Biochemist: What is the target, and where is the site?

Structural biologist: It is the molecular chaperone DnaJ from Verrucomicrobiota, possibly just one domain. The site spans helices and loops, mixing acidic and hydrophobic side chains.

Biochemist: The target sequence is: MRSEIFRERVAKDPHNTLFRYSLGQALFDEKAYADAQEHLELCVNSRDDWMMPRILLGKVLLETGDTAAAKPILEDALQLAVVQHHDDPAAELRSILEDLN

The starting binder, a nanobody numbered sequentially along its chain, is: QVQLQESGGGLVQAGGSLRLSCTTSGRTSSIKAMSWFRQAPGEEREFVGAILLKYDYTYYADSVKGRFTISRDNAKNTFYLQMNSLKTEDTAVYYCAAAERRLRVRREEIYQYWGQGTQVTVSS

Structure prediction before any mutation:
Amino acid sequence: MRSEIFRERVAKDPHNTLFRYSLGQALFDEKAYADAQEHLELCVNSRDDWMMPRILLGKVLLETGDTAAAKPILEDALQLAVVQHHDDPAAELRSILEDLN
Amino acid sequence: QVQLQESGGGLVQAGGSLRLSCTTSGRTSSIKAMSWFRQAPGEEREFVGAILLKYDYTYYADSVKGRFTISRDNAKNTFYLQMNSLKTEDTAVYYCAAAERRLRVRREEIYQYWGQGTQVTVSS
Repeated sequence: MRSEIFRERVAKDPHNTLFRYSLGQALFDEKAYADAQEHLELCVNSRDDWMMPRILLGKVLLETGDTAAAKPILEDALQLAVVQHHDDPAAELRSILEDLN
Repeated sequence: QVQLQESGGGLVQAGGSLRLSCTTSGRTSSIKAMSWFRQAPGEEREFVGAILLKYDYTYYADSVKGRFTISRDNAKNTFYLQMNSLKTEDTAVYYCAAAERRLRVRREEIYQYWGQGTQVTVSS
């Protein structure tokens, strides 16, 4: 599995946030949501201006039924998408957030 | 319901080292993150570093990476900030803080419990 490759890379370089993001993304794609959540949380906490792990973490939290935790993370992601001029992610995030109301 | 007490502040020459301690007591089982913040006179309080207790994973502000290290001793309920290669710009009151949340750990508003602060003064 793709996640096994990135898990080995993270083990050798635990503070490499790009490898950790790749692990979180691979686990998300494999539907291993609880495992993905750990690595995506570590990415989100590593810097305040990183949109992509916030989007994926929010989606993980929705998949695991924790809408109350997902909503503020997705709102942070939307704010980043707007200020960083990522129009397609912003449109997707607006749609997701509207459906949670 | 959670009490935090910092110690270990003082006067140190630039290039020197200092270790701050934060002892926790009370109902600590709900705590998910612990952090250090600092405030220089006339400045806003700024993030220094944090640890996520579940993952035993640390974060640092860019200004202190490679010089400061967070660790803990669970047997003593004590959380440490080891400060090496100190600069005059590190002069501040240092605060220990604790949160029942593990996201947004760089943001001071997530922390519910704060110590009184300990002064660190770095002389040139």

Structural biologist: Its CDR2 and CDR3 loops form the interface. All structures and outcomes here are predictions, with no measurements behind them.

Biochemist: The first step combines Tyr57Leu, Tyr59Phe, Arg102Glu and Arg106Gln. What do the old residues touch?

Structural biologist: Both tyrosines lie against target Leu42, Arg102 pairs with target Glu41, and Arg106 hydrogen-bonds to the target backbone at Asn45 and Ser46. The variant ranks far lower, with no reliable pose. Glu102 may repel target Glu41, but its effect isn't isolated.

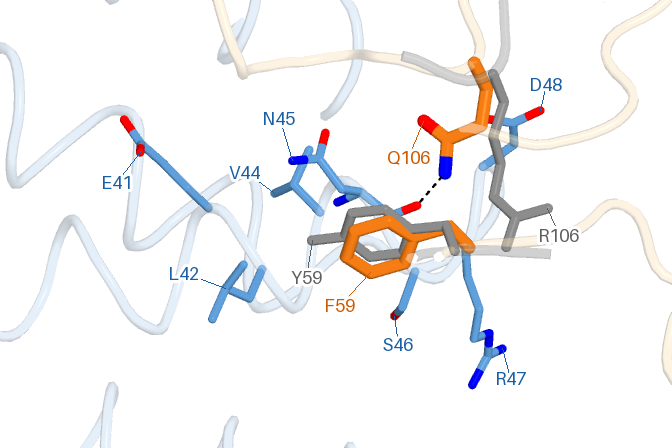
Arg106Gln and Tyr59Phe near target Leu42, Asn45 and Ser46, with old side chains gray, new ones orange and target residues blue. Only one of the repeated predictions is pictured each time, with dashes for its possible hydrogen bonds; only those that persist from model to model count as bonds in the text.

Biochemist: What about Leu103Thr?

Structural biologist: Leu103 nestles against target Glu41, Leu57 and Ile73. Predicted affinity falls. Threonine keeps only the Glu41 contact, and three CDR2 tyrosines lose hydrogen bonds. A polar, branched side chain may fit this largely hydrophobic patch poorly.

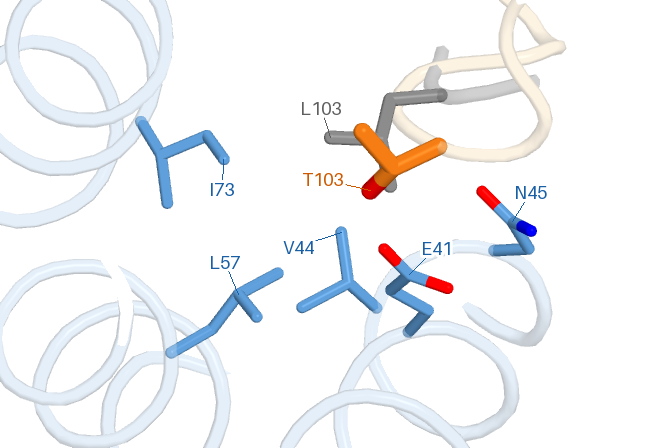
Leu103Thr beside target Glu41, Leu57 and Ile73.

Biochemist: And Met34Leu, in CDR1?

Structural biologist: Met34 makes no lasting target contact. The mutation is predicted to be harmless, probably because leucine makes none either. The parent sequence stays.

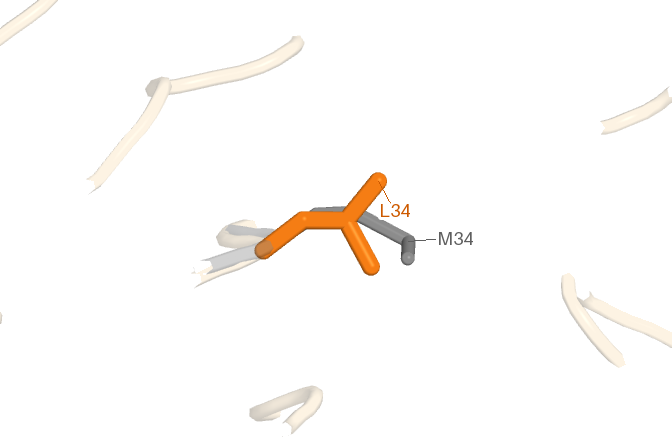
Met34Leu, with no target residue close enough to draw.

Biochemist: How do Leu52Pro, Leu103Lys, Arg104Gln and Arg106Ser fare together?

Structural biologist: Leu52 grazes target Leu42, Leu103 covers the hydrophobic patch, Arg104 pairs with target Asp76, and Arg106 holds the target backbone. The predicted loss is large, and the binder can't be placed confidently. Burying a lysine while removing two arginines could explain it.

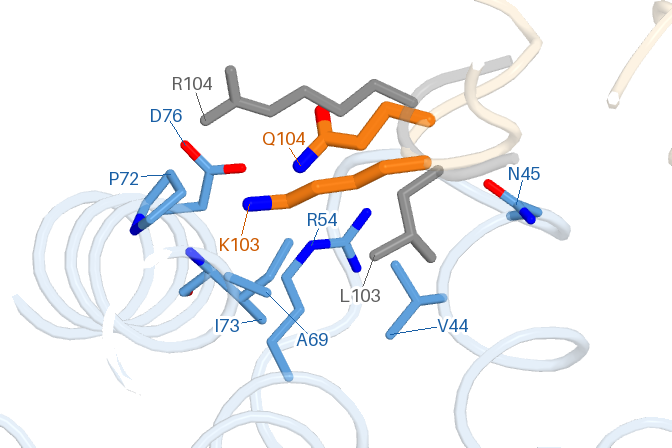
Leu103Lys and Arg104Gln, laid onto the parent pose, near target Ile73 and Asp76.

Biochemist: And Leu103Ile, Arg104Asn, Val105Thr and Arg107Asp?

Structural biologist: Leu103 and Arg104 make the contacts just described, Val105 rests on target Asn45, and Arg107 brushes target Asp48. This ranks far lower, without a trustworthy pose. Repulsion between Asp107 and target Asp48 is one possible cause.

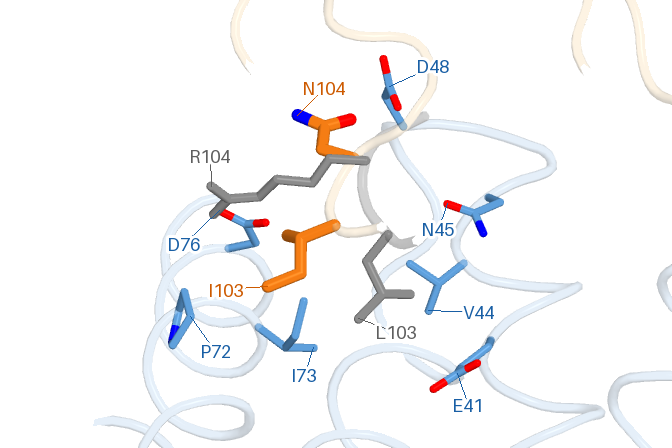
Leu103Ile and Arg104Asn, laid onto the parent pose, near target Asn45, Ile73 and Asp76.

Biochemist: What about Tyr55Phe, Arg104Tyr, Arg106Asn and Arg107Lys?

Structural biologist: Tyr55 touches target Glu38 and Leu42 and hydrogen-bonds to Glu41, while the arginines reach target Asp76, Asn45 and Asp48. Predicted affinity rises, and this becomes the parent sequence. Tyr104 meets target Val44 and hydrogen-bonds to Asp76. Asn106 hydrogen-bonds to target Asp48, which also forms a salt bridge with binder Lys107. Phe55 stays against target Glu38, now paired with binder Lys54. Tyrosine may suit its mixed polar and hydrophobic surroundings, but no single mutation can take the credit.

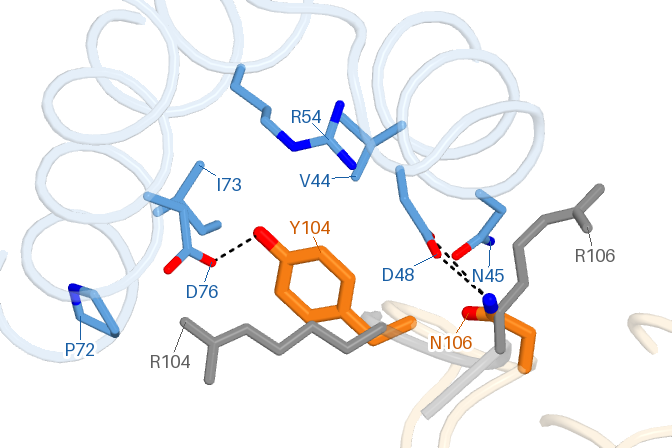
Arg104Tyr and Arg106Asn near target Val44, Asp48 and Asp76.

Biochemist: What does Tyr104Glu do?

Structural biologist: It replaces the ring spanning target Val44 and Asp76. Predicted affinity falls sharply, and no dependable pose emerges. Glutamate probably sacrifices packing and repels Asp76.

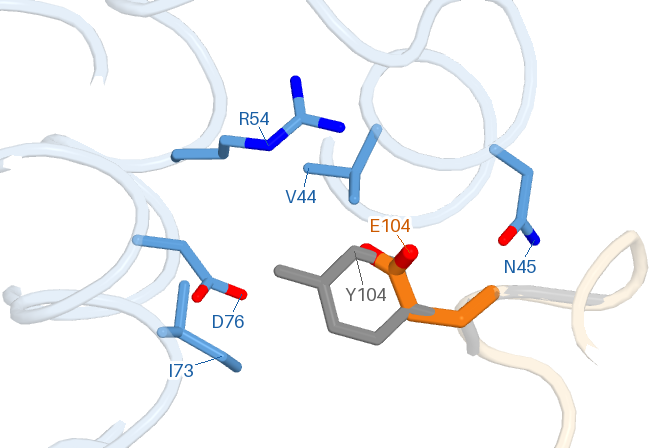
Tyr104Glu, laid onto the parent pose, near target Val44 and Asp76.

Biochemist: And Tyr57Ile, in CDR2?

Structural biologist: Tyr57 hydrogen-bonds to target His15 and lies against it and Leu42. The ranking hardly moves, so the parent sequence stays. Isoleucine contacts target Pro14 and His15, and the backbone of binder Thr58 bonds to His15, perhaps compensating.

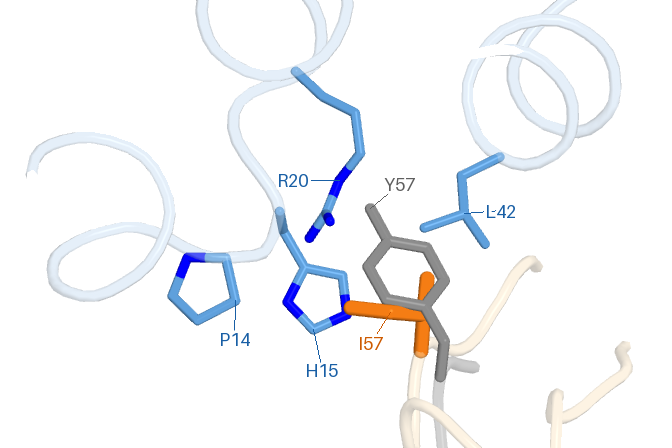
Tyr57Ile beside target Pro14, His15 and Leu42.

Biochemist: How about Lys54Asn, Tyr57Trp, Thr58Val and Arg102Leu?

Structural biologist: Lys54 and Arg102 pair with target Glu38 and Glu41; Tyr57 holds target His15, which Thr58 skims. The result is a large predicted loss. Tryptophan touches more of the target, but both salt bridges vanish, as do the bonds to target Asp48. Those combined losses may outweigh the extra packing.

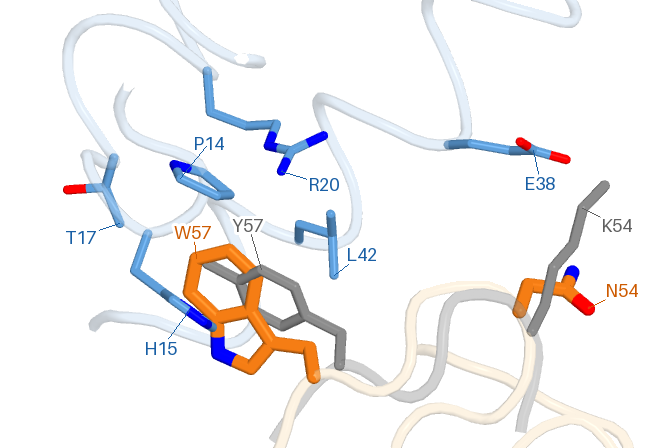
Tyr57Trp and Lys54Asn near target His15, Glu38 and Leu42.

Biochemist: What happens with Leu103Gly?

Structural biologist: Leu103 now contacts target Glu41, Val44, Leu57 and Ile73. The mutation is predicted to be harmless, though it isn't kept. Glycine loses that packing but makes a backbone hydrogen bond to target Asn45, while binder Leu52 and Phe55 gain contacts. Its flexibility may allow an adjustment that threonine cannot make.

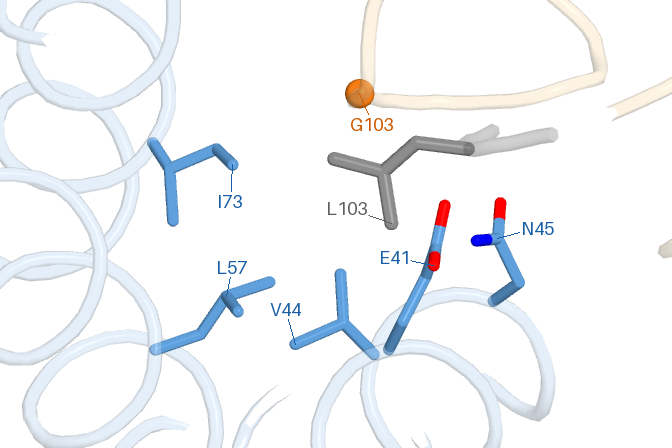
Leu103Gly beside target Val44, Asn45, Leu57 and Ile73.

Biochemist: And Ile31Thr, Met34Leu, Arg102Gln and Lys107Arg?

Structural biologist: The two CDR1 residues have no stable contacts; Arg102 and Lys107 pair with target Glu41 and Asp48. Predicted affinity is about level, leaving the parent sequence in place. Gln102 hydrogen-bonds to target Glu41 and Arg107 pairs with target Asp76, plausibly replacing what is lost.

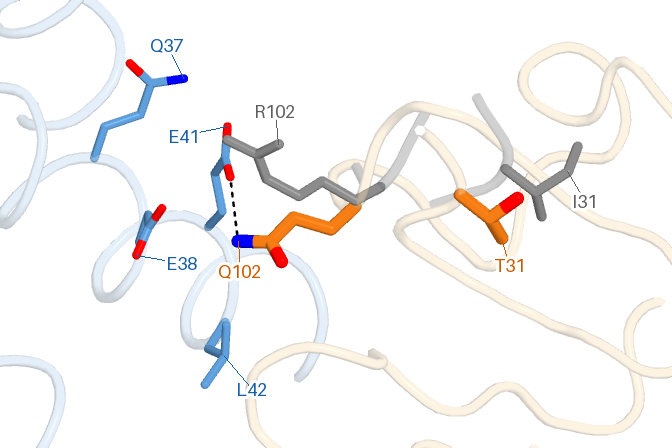
Arg102Gln and Ile31Thr, with target Glu38, Glu41 and Leu42.

Biochemist: What about Asn106Arg?

Structural biologist: Asn106 hydrogen-bonds to target Asp48. The mutation is predicted to be helpful and is carried forward. The restored arginine bonds to the target backbone at Asn45 and Ser46 and lies along Ser46 and Asp48. Its reach apparently outweighs the loss of binder Lys107's salt bridge.

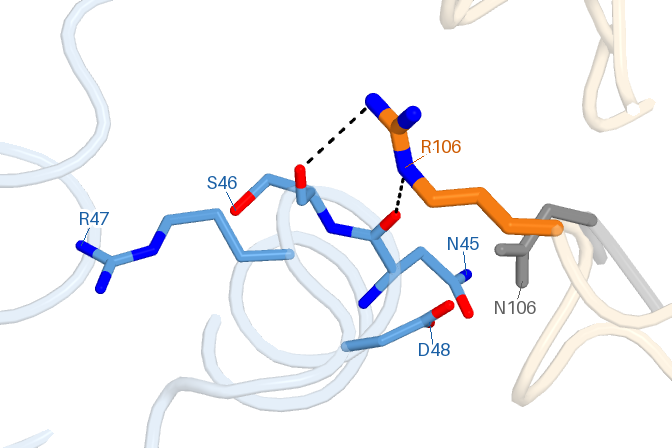
Asn106Arg beside target Asn45, Ser46 and Asp48.

Biochemist: And Tyr57Val?

Structural biologist: Here Tyr57 hydrogen-bonds to target His15 and the Pro14 backbone, and touches Leu42. The variant ranks far lower. Valine retains only Leu42, and CDR3 loses some packing. It may be too short to reach His15 as isoleucine does, although the parent sequence also differs.

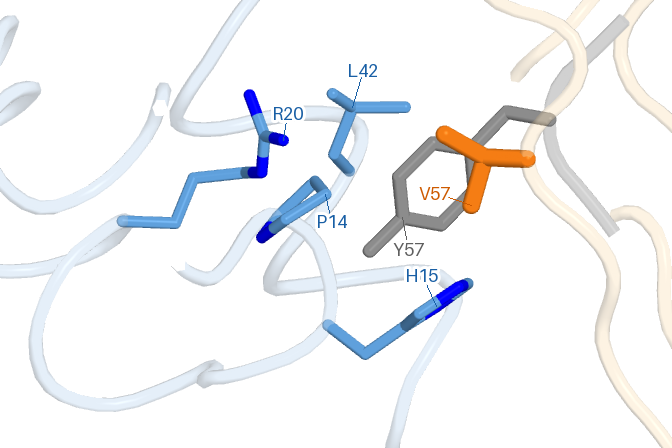
Tyr57Val beside target Pro14, His15 and Leu42.

Biochemist: How does Phe55Val fare?

Structural biologist: Phe55 leans on target Glu38. This step brings a predicted gain and sets the new parent sequence. Valine only grazes target Leu42, binder Lys54 loses its salt bridge, and Lys107 settles against target Asp48. These contacts don't readily explain the gain.

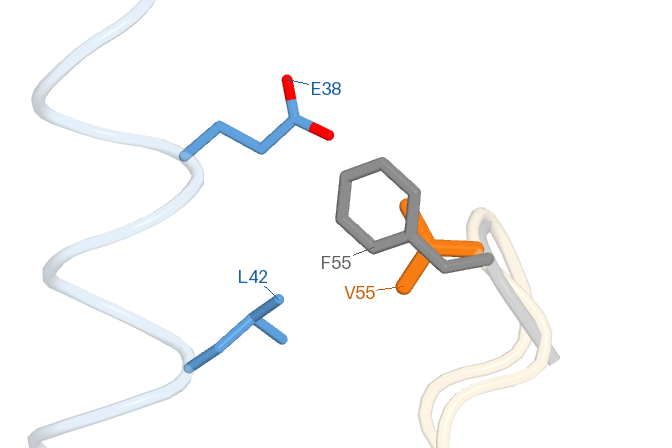
Phe55Val beside target Glu38 and Leu42.

Biochemist: What about Tyr57Arg?

Structural biologist: Tyr57 sits against target His15 and Leu42. The mutation is predicted to be very harmful. Arginine keeps both contacts and bonds to the target's Pro14 backbone, but it approaches target Arg20, so charge repulsion is a likely cause.

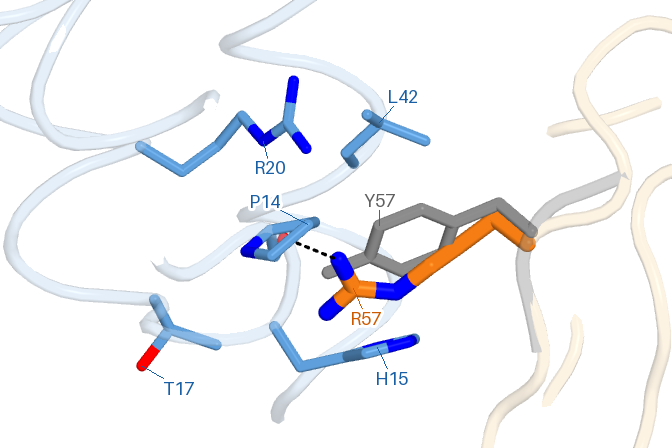
Tyr57Arg near target Pro14, His15 and Arg20.

Biochemist: And Arg102Lys?

Structural biologist: Arg102 lies along target Glu41 in a salt bridge, and its backbone bonds to target Asn45. The variant ranks about the same and isn't adopted. Lysine preserves both bonds, which seems sufficient.

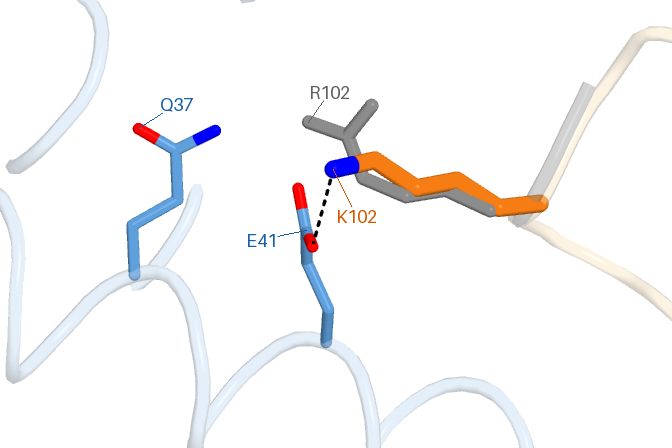
Arg102Lys beside target Gln37 and Glu41.

Biochemist: What does Val55Lys do?

Structural biologist: Val55 has just that light contact with target Leu42. Predicted affinity falls, so valine stays. Lysine pairs with target Glu38, but binder Tyr57 loses its packing on target His15, and Tyr59 its hydrogen bond to the target backbone. The new salt bridge may pull CDR2 out of position.

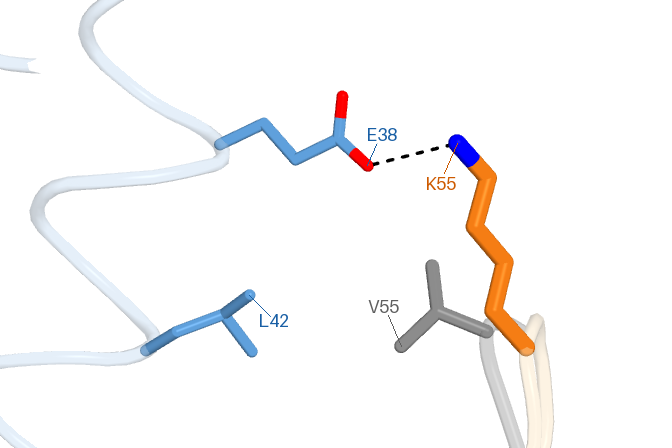
Val55Lys beside target Glu38 and Leu42.

Biochemist: Which design is best overall?

Structural biologist: The one carrying Tyr55Val, Arg104Tyr and Arg107Lys. It ranks far higher than the start and has a confidently predicted interface: QVQLQESGGGLVQAGGSLRLSCTTSGRTSSIKAMSWFRQAPGEEREFVGAILLKVDYTYYADSVKGRFTISRDNAKNTFYLQMNSLKTEDTAVYYCAAAERRLYVRKEEIYQYWGQGTQVTVSS

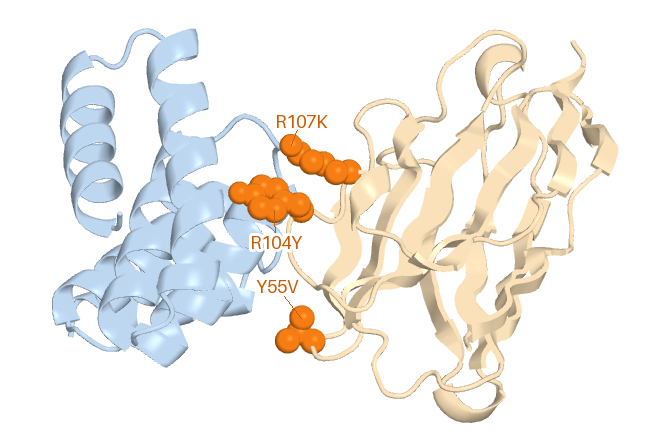
The final complex, with the target pale blue, the binder pale orange and side chains that differ from the start as orange spheres.

Biochemist: So what does this target want from a binder?

Structural biologist: In CDR3, the predictions favor backbone hydrogen bonds to target Asn45 from positions 102, 104 and 105, and arginine at 106 to reach the target backbone. Tyrosine at 104 spans target Val44 and Asp76, though its advantage over arginine is never isolated. Position 102 suits a partner for target Glu41: arginine, lysine or possibly glutamine. Leucine at 103 covers the hydrophobic patch, where glycine is tolerated but threonine is not.

In CDR2, they favor tyrosine or isoleucine at 57 to reach target His15, and valine over phenylalanine or lysine at 55. Tyr59 holds target Leu42 but is never changed alone. They argue against glutamate at 104, valine or arginine at 57, and adding a salt bridge at the expense of neighboring contacts.